# Shaping a nanobody against elongation factor 1-beta

The target is elongation factor 1-beta from a TACK-group archaeon, possibly a single domain of it.

Target sequence: MAENALLIEIIPDDPDVNLDEILKKIQDTLPADVTLKDYKVEPFVFGLNKLKIMLIIPEKEGLTTEIEETINSIPGISAEILSITRL

Starting nanobody: QVQLVEYGGGSVQAGGYLRLSCVASGSVSSINIEGWYRQAPGKERELVASITKDGKIRYADSVKGRFTISRDNAKNTVYLQMNSLKPEDTAVYYCAALARPPRPLDYWGQGTQVTVSS

A model of the two together, with the target as the first chain:
């Protein structure tokens, strides 16, 4: 089965947003065939940190858009797909 | 797309004051956070003060009580009032903004020199 690795960058609205809670919310909200492979937290601006996550997903039409929209529906953050890599 | 221009830098003696202005243009309604960074020679750039869209303000410990950030939304301008200036405040001061949506992007001014002589 063909799979893709999605690298997603998540940036909170302010420094008081708890990225550990955001990560848990993402895991609870993602479709069952999407796997969180890894994550890391990096500094950004204004005291914010970025949360970068790597998701393993099947090749399905529209799934990447669905994931981006689902994550962006979480209050207090914004997310963007940085790269898609075929595995 | 956001453009930021700083005004008000210059030279003063220790104990003096300066007021910096940062005028924003372009997609200004997308700005969530604005503020000031500074960079002294040989040092990393550091956050001085920030103000969010809803008015939440933060200061670096080194400037707290001496510097005041404020915003005039009608003029799309953020100010930094710098009082009781010290030689260690000497730096290039940069206006910065974090804008969203569609995605968070940081924007920077060209910088303005502040020099505080003893």
């Amino acid at each position: 089965m063909a799979e893709n690795a999605l690298l997603i960058e998540i940036i909170p609205d302010d420094p008081d947003v708890n990225l550990d809670e955001i990560l848990k919310k993402i895991q609870d909200t993602l479709p069952a065939d999407v796997t969180l492979k890894d994550y890391k937290v990096e500094p950004f601006v204004f005291g914010l940190n970025k949360l970068k996550i790597m998701l393993i997903i099947p090749e399905k039409e529209g799934l990447t858009t669905e994931i981006e929209e689902t994550i962006n529906s979480i209050p207090g953050i914004s997310a963007e797909i940085l790269s898609i890599t075929r595995l | 797309q956001v453009q930021l221009v700083e005004y008000g830098g210059g030279s003063v003696q220790a104990g003096g004051y300066l007021r910096l202005s940062c005028v924003a243009s372009g997609s200004v309604s997308s700005i969530n956070i604005e503020g000031w960074y500074r960079q002294a020679p040989g040092k990393e750039r550091e956050l001085v003060a920030s103000i969010t869209k809803d008015g939440k303000i933060r200061y670096a410990d080194s400037v707290k009580g001496r510097f005041t950030i404020s915003r005039d939304n009608a003029k799309n301008t953020v100010y930094l009032q710098m009082n009781s200036l010290k030689p260690e405040d000497t730096a290039v001061y940069y206006c910065a903004a974090l804008a969203r949506p569609p995605r968070p992007l940081d924007y920077w001014g060209q910088g303005t020199q502040v020099t505080v002589s003893s």

Numbering runs sequentially along each chain, without an antibody scheme. The target's site includes an acidic stretch from Ile11 to Asp16, a hydrophobic strand and loop from Phe44 to Leu48, and the segment from Gly76 to Glu80.

At the start, binder residues Ile33, Tyr37, Leu47, Ser50, Ala96 and Leu98 surround target Phe46. Binder Lys56 and Arg58 form salt bridges with target Asp16, Arg100 with Asp13, and Arg103 with Glu80.

All structures and binding outcomes here are computed, not measured. Each round builds on the best design so far, the incumbent, and is compared with it.

## Round 1: I33F+A97L+R100L+R103F

Following I33F+A97L+R100L+R103F, the binder is predicted to bind less tightly. No reliable pose emerges, so only the old contacts can guide us. The swaps enlarge binder residues 33 and 97 near target Phe46 and remove the CDR3 arginines that pair with target Asp13 and Glu80. Crowding or lost charge pairing could be responsible, and the starting design stays.

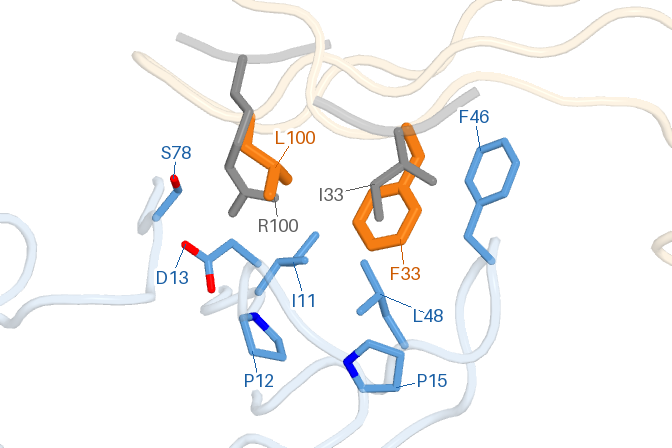
R100L and I33F near target Asp13, Phe46 and Ser78, with old side chains gray, new ones orange and target residues blue. Dashes in these pictures mark polar contacts in a single prediction; the text follows the consensus of the predictions, so the two can differ.

## Round 2: N32V+I57L+R100F+D106V

With N32V+I57L+R100F+D106V, the binder is expected to bind far more readily. In CDR3, Arg100 gives up its salt bridge to target Asp13 and its hydrogen bonds to Ser78 and the Pro12 backbone. Phe100 instead lies against Asp13, Ile77 and Ser78.

In CDR1, Val32 reaches target Asp13, which Asn32 did not, and Ile33 gains Asp13 and Leu48. Val106 keeps the contacts of Asp106 with target Phe44 and Val45, without placing a charge against those oily side chains. Position 57 stays off the interface. Better nonpolar burial is a plausible explanation, though this round cannot divide the credit. All four swaps carry forward.

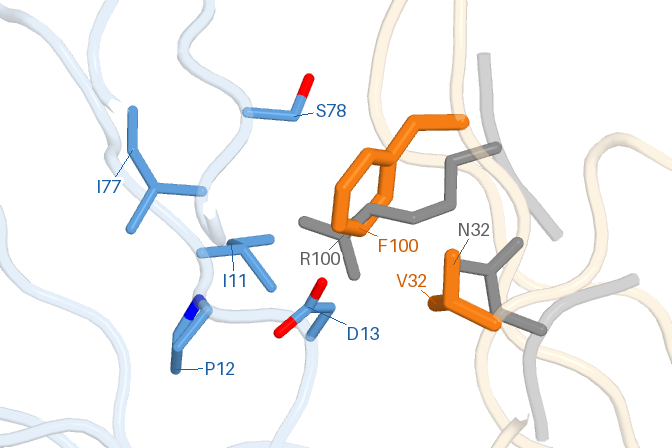
R100F and N32V with target Pro12, Asp13, Ile77 and Ser78.

## Round 3: L105S

When L105S is applied, predicted binding stays about the same. Neither side chain at this CDR3 position touches the target consistently, which may explain the indifference. Binder Arg58 gains a hydrogen bond to the backbone of target Gly47, to no evident benefit. The incumbent keeps Leu105.

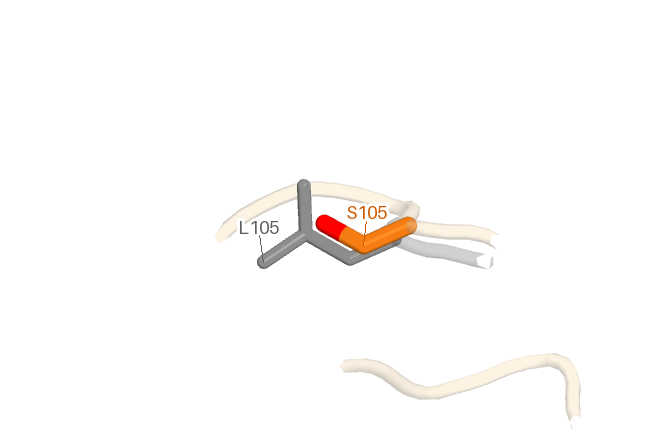
L105S, with no target residue close enough to draw.

## Round 4: G35A+A96I+F100L+P104L

Upon G35A+A96I+F100L+P104L, the modelled complex forms far less readily. The variant has no trustworthy pose. In the incumbent, Gly35 and Ala96 lie beside target Phe46, Phe100 covers Asp13, Ile77 and Ser78, and Pro104 rests against Ile11 and Ser78. The swaps might crowd Phe46, shrink the surface covered by residue 100 or reshape CDR3, and these effects cannot be separated. None is kept.

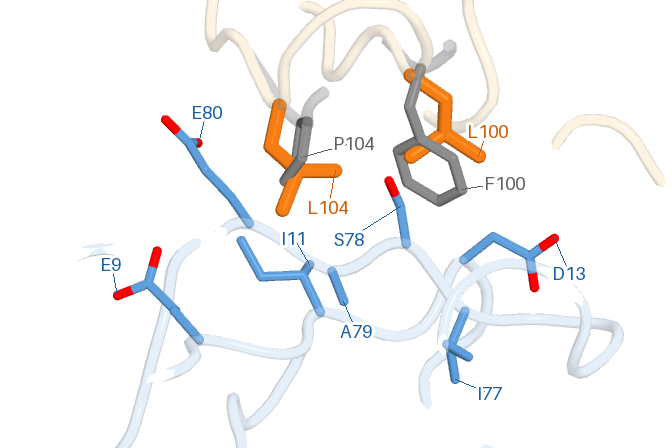
P104L and F100L near target Ile11, Asp13, Ile77 and Ser78.

## Round 5: S50G+R58K+R103L+P104V

The S50G+R58K+R103L+P104V variant is predicted to be less able to bind. Gly50 in CDR2 loses most of the serine's contact with target Phe46, and binder Ala96 loses Phe46 too. Leu103 only grazes target Glu80, where arginine made a salt bridge.

There are gains: Lys58 settles against target Phe46 and Gly47, and Val104 keeps Ile11 while trading Ser78 for Phe44. The lost charge pair and looser pocket may outweigh them, but no swap is isolated. The incumbent stands.

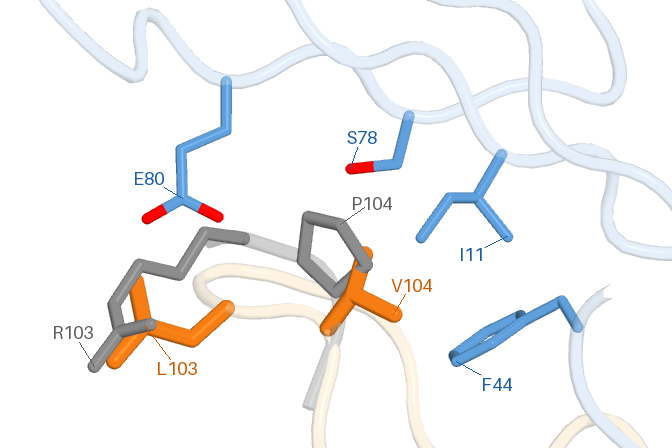
P104V and R103L with target Ile11, Phe44, Ser78 and Glu80.

## Round 6: R58Y

Predicted affinity for the R58Y variant stays about the same. In the incumbent, Arg58 of CDR2 only brushes target Phe46 and Gly47, and tyrosine makes no lasting contact. The position seems peripheral in this pose, so the ring has little to bury. Arg58 remains.

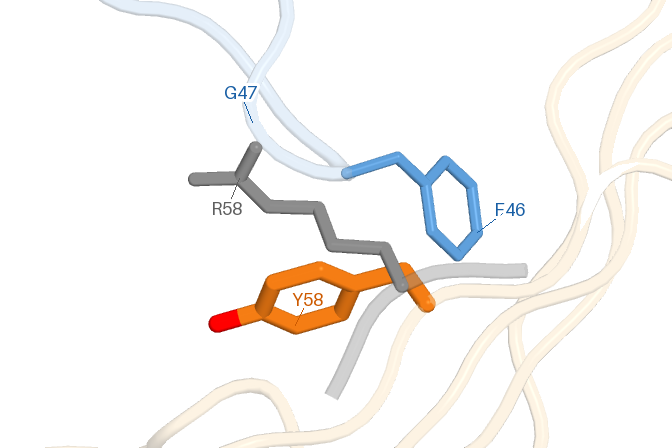
R58Y beside target Phe46 and Gly47.

## Round 7: F100R

Following F100R, the binder is expected to bind far less tightly. The restored arginine forms a salt bridge with target Asp13 and hydrogen bonds to Ser78 and the Ile11 backbone. However, the ring's packing against Asp13 and Ile77 disappears, and binder Val32 and Ile33 both lose Asp13.

This reversal isolates one swap from round 2 and shows that Phe100 matters in this background. An exposed salt bridge competes with water, so it may be worth less than a well-seated ring, even beside an acidic residue. Phe100 stays.

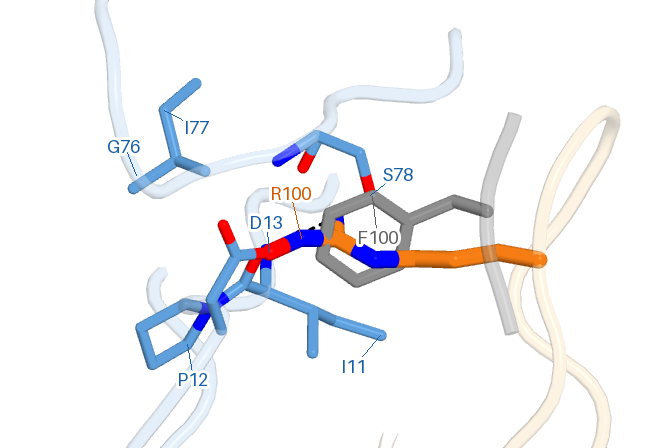
F100R with target Ile11, Asp13, Ile77 and Ser78.

## Round 8: F100S

With F100S, the binder is modelled as binding far less readily. Serine hydrogen-bonds to target Ser78 but no longer covers Asp13 or Ile77. A small polar side chain apparently cannot replace the ring's broad surface, and the swap is dropped.

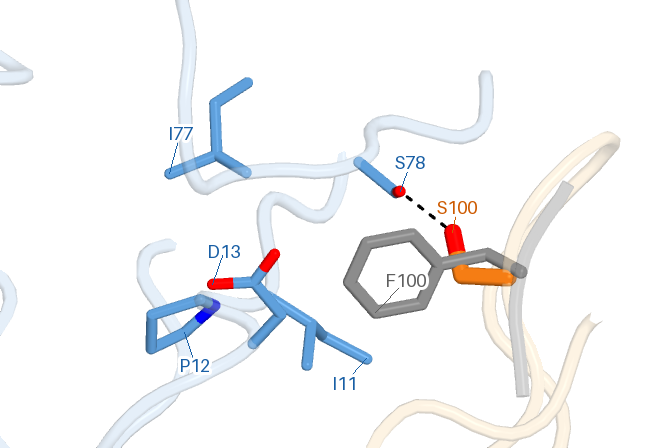
F100S with target Asp13, Ile77 and Ser78.

## Round 9: F100Y

When F100Y is applied, predicted binding weakens, though less than with arginine or serine. Tyrosine keeps the contacts with target Asp13, Ile77 and Ser78 and adds a hydrogen bond to the Asp13 backbone. The contacts alone do not explain the loss. Perhaps stripping water from the hydroxyl costs more than the new bond repays. The incumbent keeps phenylalanine.

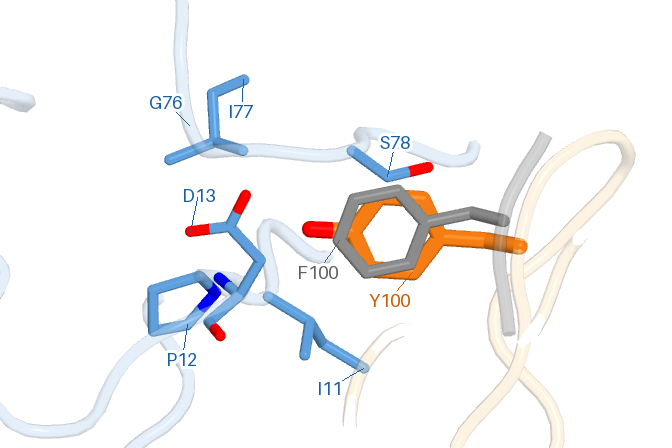
F100Y with target Pro12, Asp13, Ile77 and Ser78.

## Round 10: I33R+E34K+S50M+A96G

Upon I33R+E34K+S50M+A96G, the complex is predicted to form far less readily. Ile33 in CDR1 spans target Asp13, Phe46 and Leu48. Arg33 keeps Phe46, hydrogen-bonds to its backbone and reaches Pro15, but abandons Asp13 and Leu48. Met50 still meets Phe46, Gly96 largely loses it, and residue 34 stays marginal.

Binder Val32 and Lys56 also lose their packing against target Asp13 and Asp14, respectively. The set seems to disturb the fit along both target loops, with no single culprit identifiable. It is discarded.

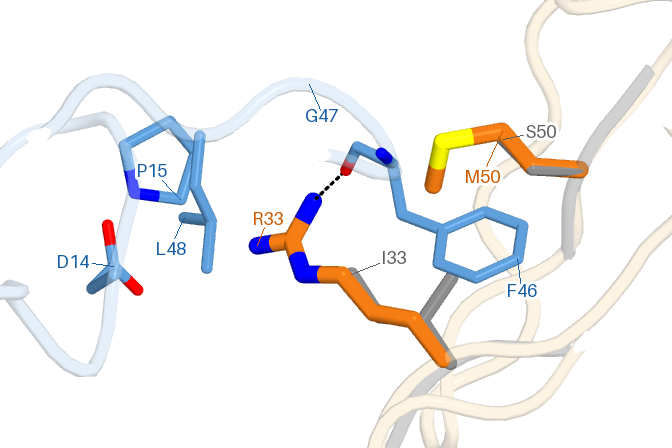
I33R and S50M near target Pro15, Phe46 and Leu48, with the old binder laid onto the new pose.

## Round 11: V32D

The V32D variant is expected to be far less able to bind. Val32 rests against target Asp13, whereas aspartate hardly reaches it. The change spreads: binder Ile33 loses Asp13, and Phe100 loses both Asp13 and Ile77. Repulsion between the carboxylates probably unsettles this whole cluster. Val32 is retained.

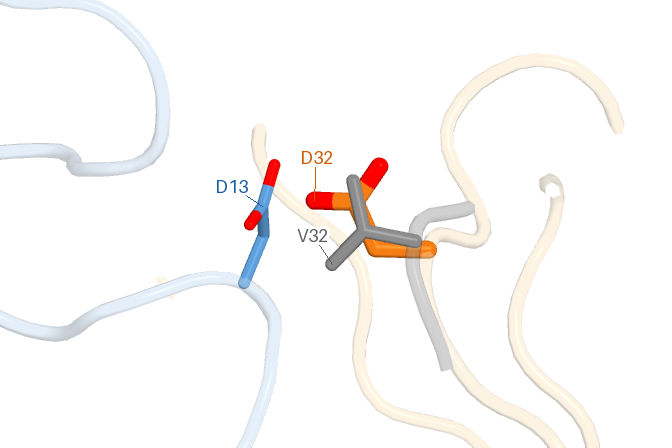
V32D beside target Asp13.

## Round 12: P102R

Predicted affinity for the P102R variant goes up. Pro102 in CDR3 just skims target Ser78, and Arg102 just skims Ala79, so direct contacts do not explain the gain. A positive charge near an acidic surface could help, as could releasing proline's backbone constraint. Arg102 joins the incumbent.

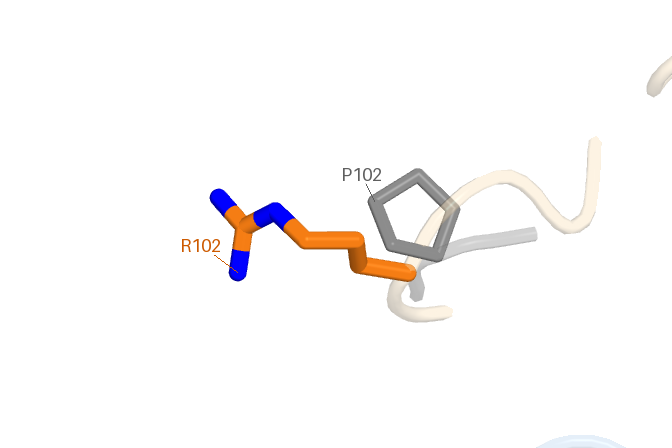
P102R, with no target residue close enough to draw.

## Round 13: P101G

Following P101G, the binder is predicted to bind more tightly. Neither residue holds a contact with the target, so the cause is probably indirect. Glycine allows backbone angles that proline forbids, which may help neighbouring Phe100 settle into place. Gly101 carries forward.

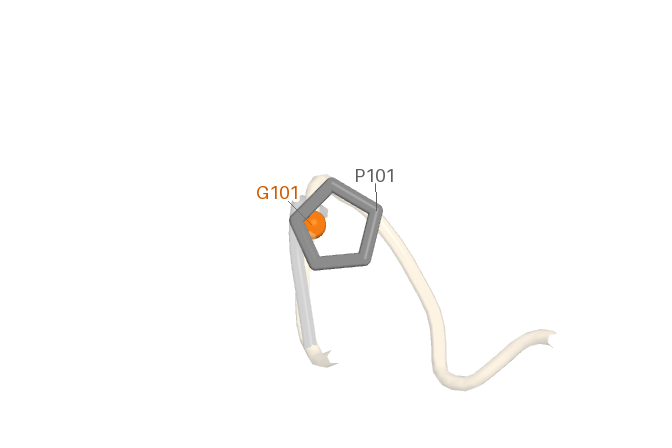
P101G, with no target residue close enough to draw.

## Round 14: G35V

With G35V, the binder is expected to bind far less readily. Gly35 in CDR1 scarcely meets target Phe46, while valine presses against it. Binder Ile33 and Ser50 then lose Phe46, Val106 and Trp108 pick it up, and Phe100 loses target Pro12.

Valine seems to fill space that Phe46 needs, shifting the ring within its pocket. That reading also fits round 4, where alanine here was one of several swaps. Gly35 stays.

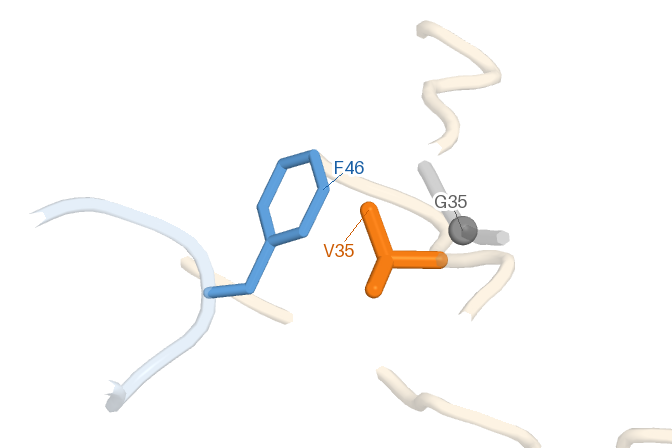
G35V beside target Phe46.

## Round 15: D54G

When D54G is applied, predicted binding is about unchanged. Asp54 in CDR2 came near the like-charged target Asp14 in round 2, but it has no persistent contact in the incumbent, and neither does glycine. There appears to be little repulsion to relieve, and Asp54 remains.

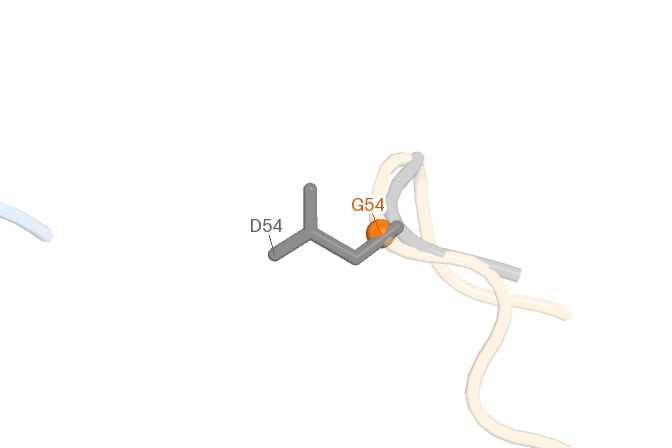
D54G, with no target residue close enough to draw.

## Round 16: F100T

Upon F100T, the modelled complex forms far less readily. In the incumbent, Phe100 now spans target Ile11, Pro12, Asp13, Ile77 and Ser78, while threonine reaches only Ser78. Like serine, it seems too small to cover the patch, and it is not kept.

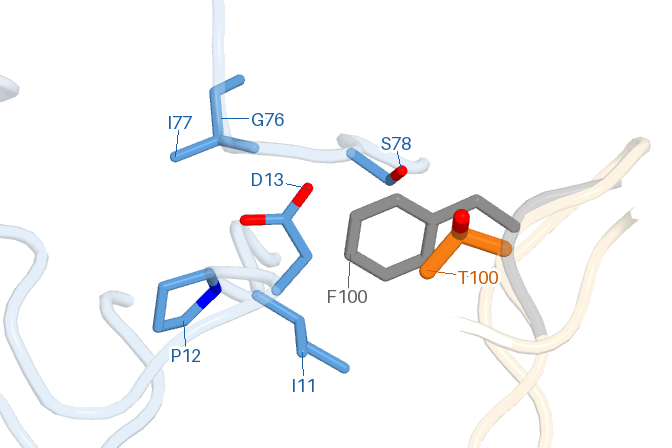
F100T with target Ile11, Pro12, Asp13, Ile77 and Ser78.

## The best design

The design from round 13 is the overall best, carrying N32V+I57L+R100F+P101G+P102R+D106V. It is predicted to bind far better than the start, and its interface is modelled with confidence.

Final sequence: QVQLVEYGGGSVQAGGYLRLSCVASGSVSSIVIEGWYRQAPGKERELVASITKDGKLRYADSVKGRFTISRDNAKNTVYLQMNSLKPEDTAVYYCAALAFGRRPLVYWGQGTQVTVSS

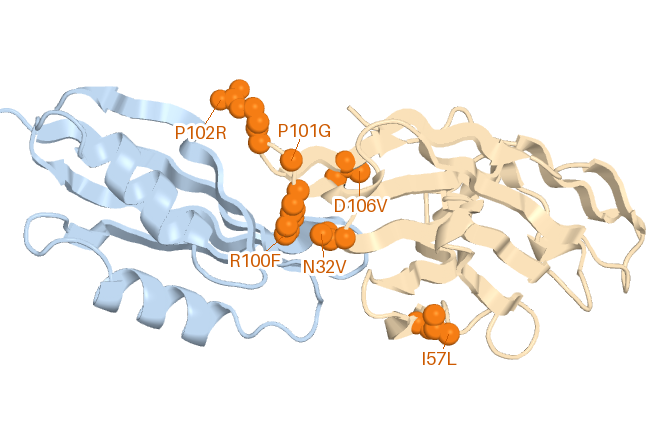
The whole final complex, with the target pale blue, the binder pale orange and side chains that differ from the start as orange spheres.

## What this target wants

The predictions favor phenylalanine at binder position 100, spread across target Ile11 to Asp13, Ile77 and Ser78. Tyrosine is a step down, and arginine, serine and threonine are much poorer despite their capacity for polar bonds. Nearby, the best design sets nonpolar Val32 and Ile33 against target Asp13, and aspartate at 32 is strongly disfavored.

They also favor a snug, uncrowded pocket for target Phe46, lined by binder Ile33, Tyr37, Leu47, Ser50, Ala96 and Leu98, with Tyr37 hydrogen-bonding to the target backbone. Glycine at 35 leaves room, and adding bulk there is best avoided.

Around these anchors, binder Pro104 meets target Ile11 and Ser78, and Val106 meets Phe44 and Val45. Positive side chains pair with target acids: Lys56 with Asp14 and Asp16, and Arg103 with Glu80. None of these positions is tested alone, so their individual worth is uncertain.

Finally, the predictions prefer glycine at 101 and arginine at 102 to the original prolines, although neither makes a firm contact. The single swaps at 54, 58 and 105 make little difference.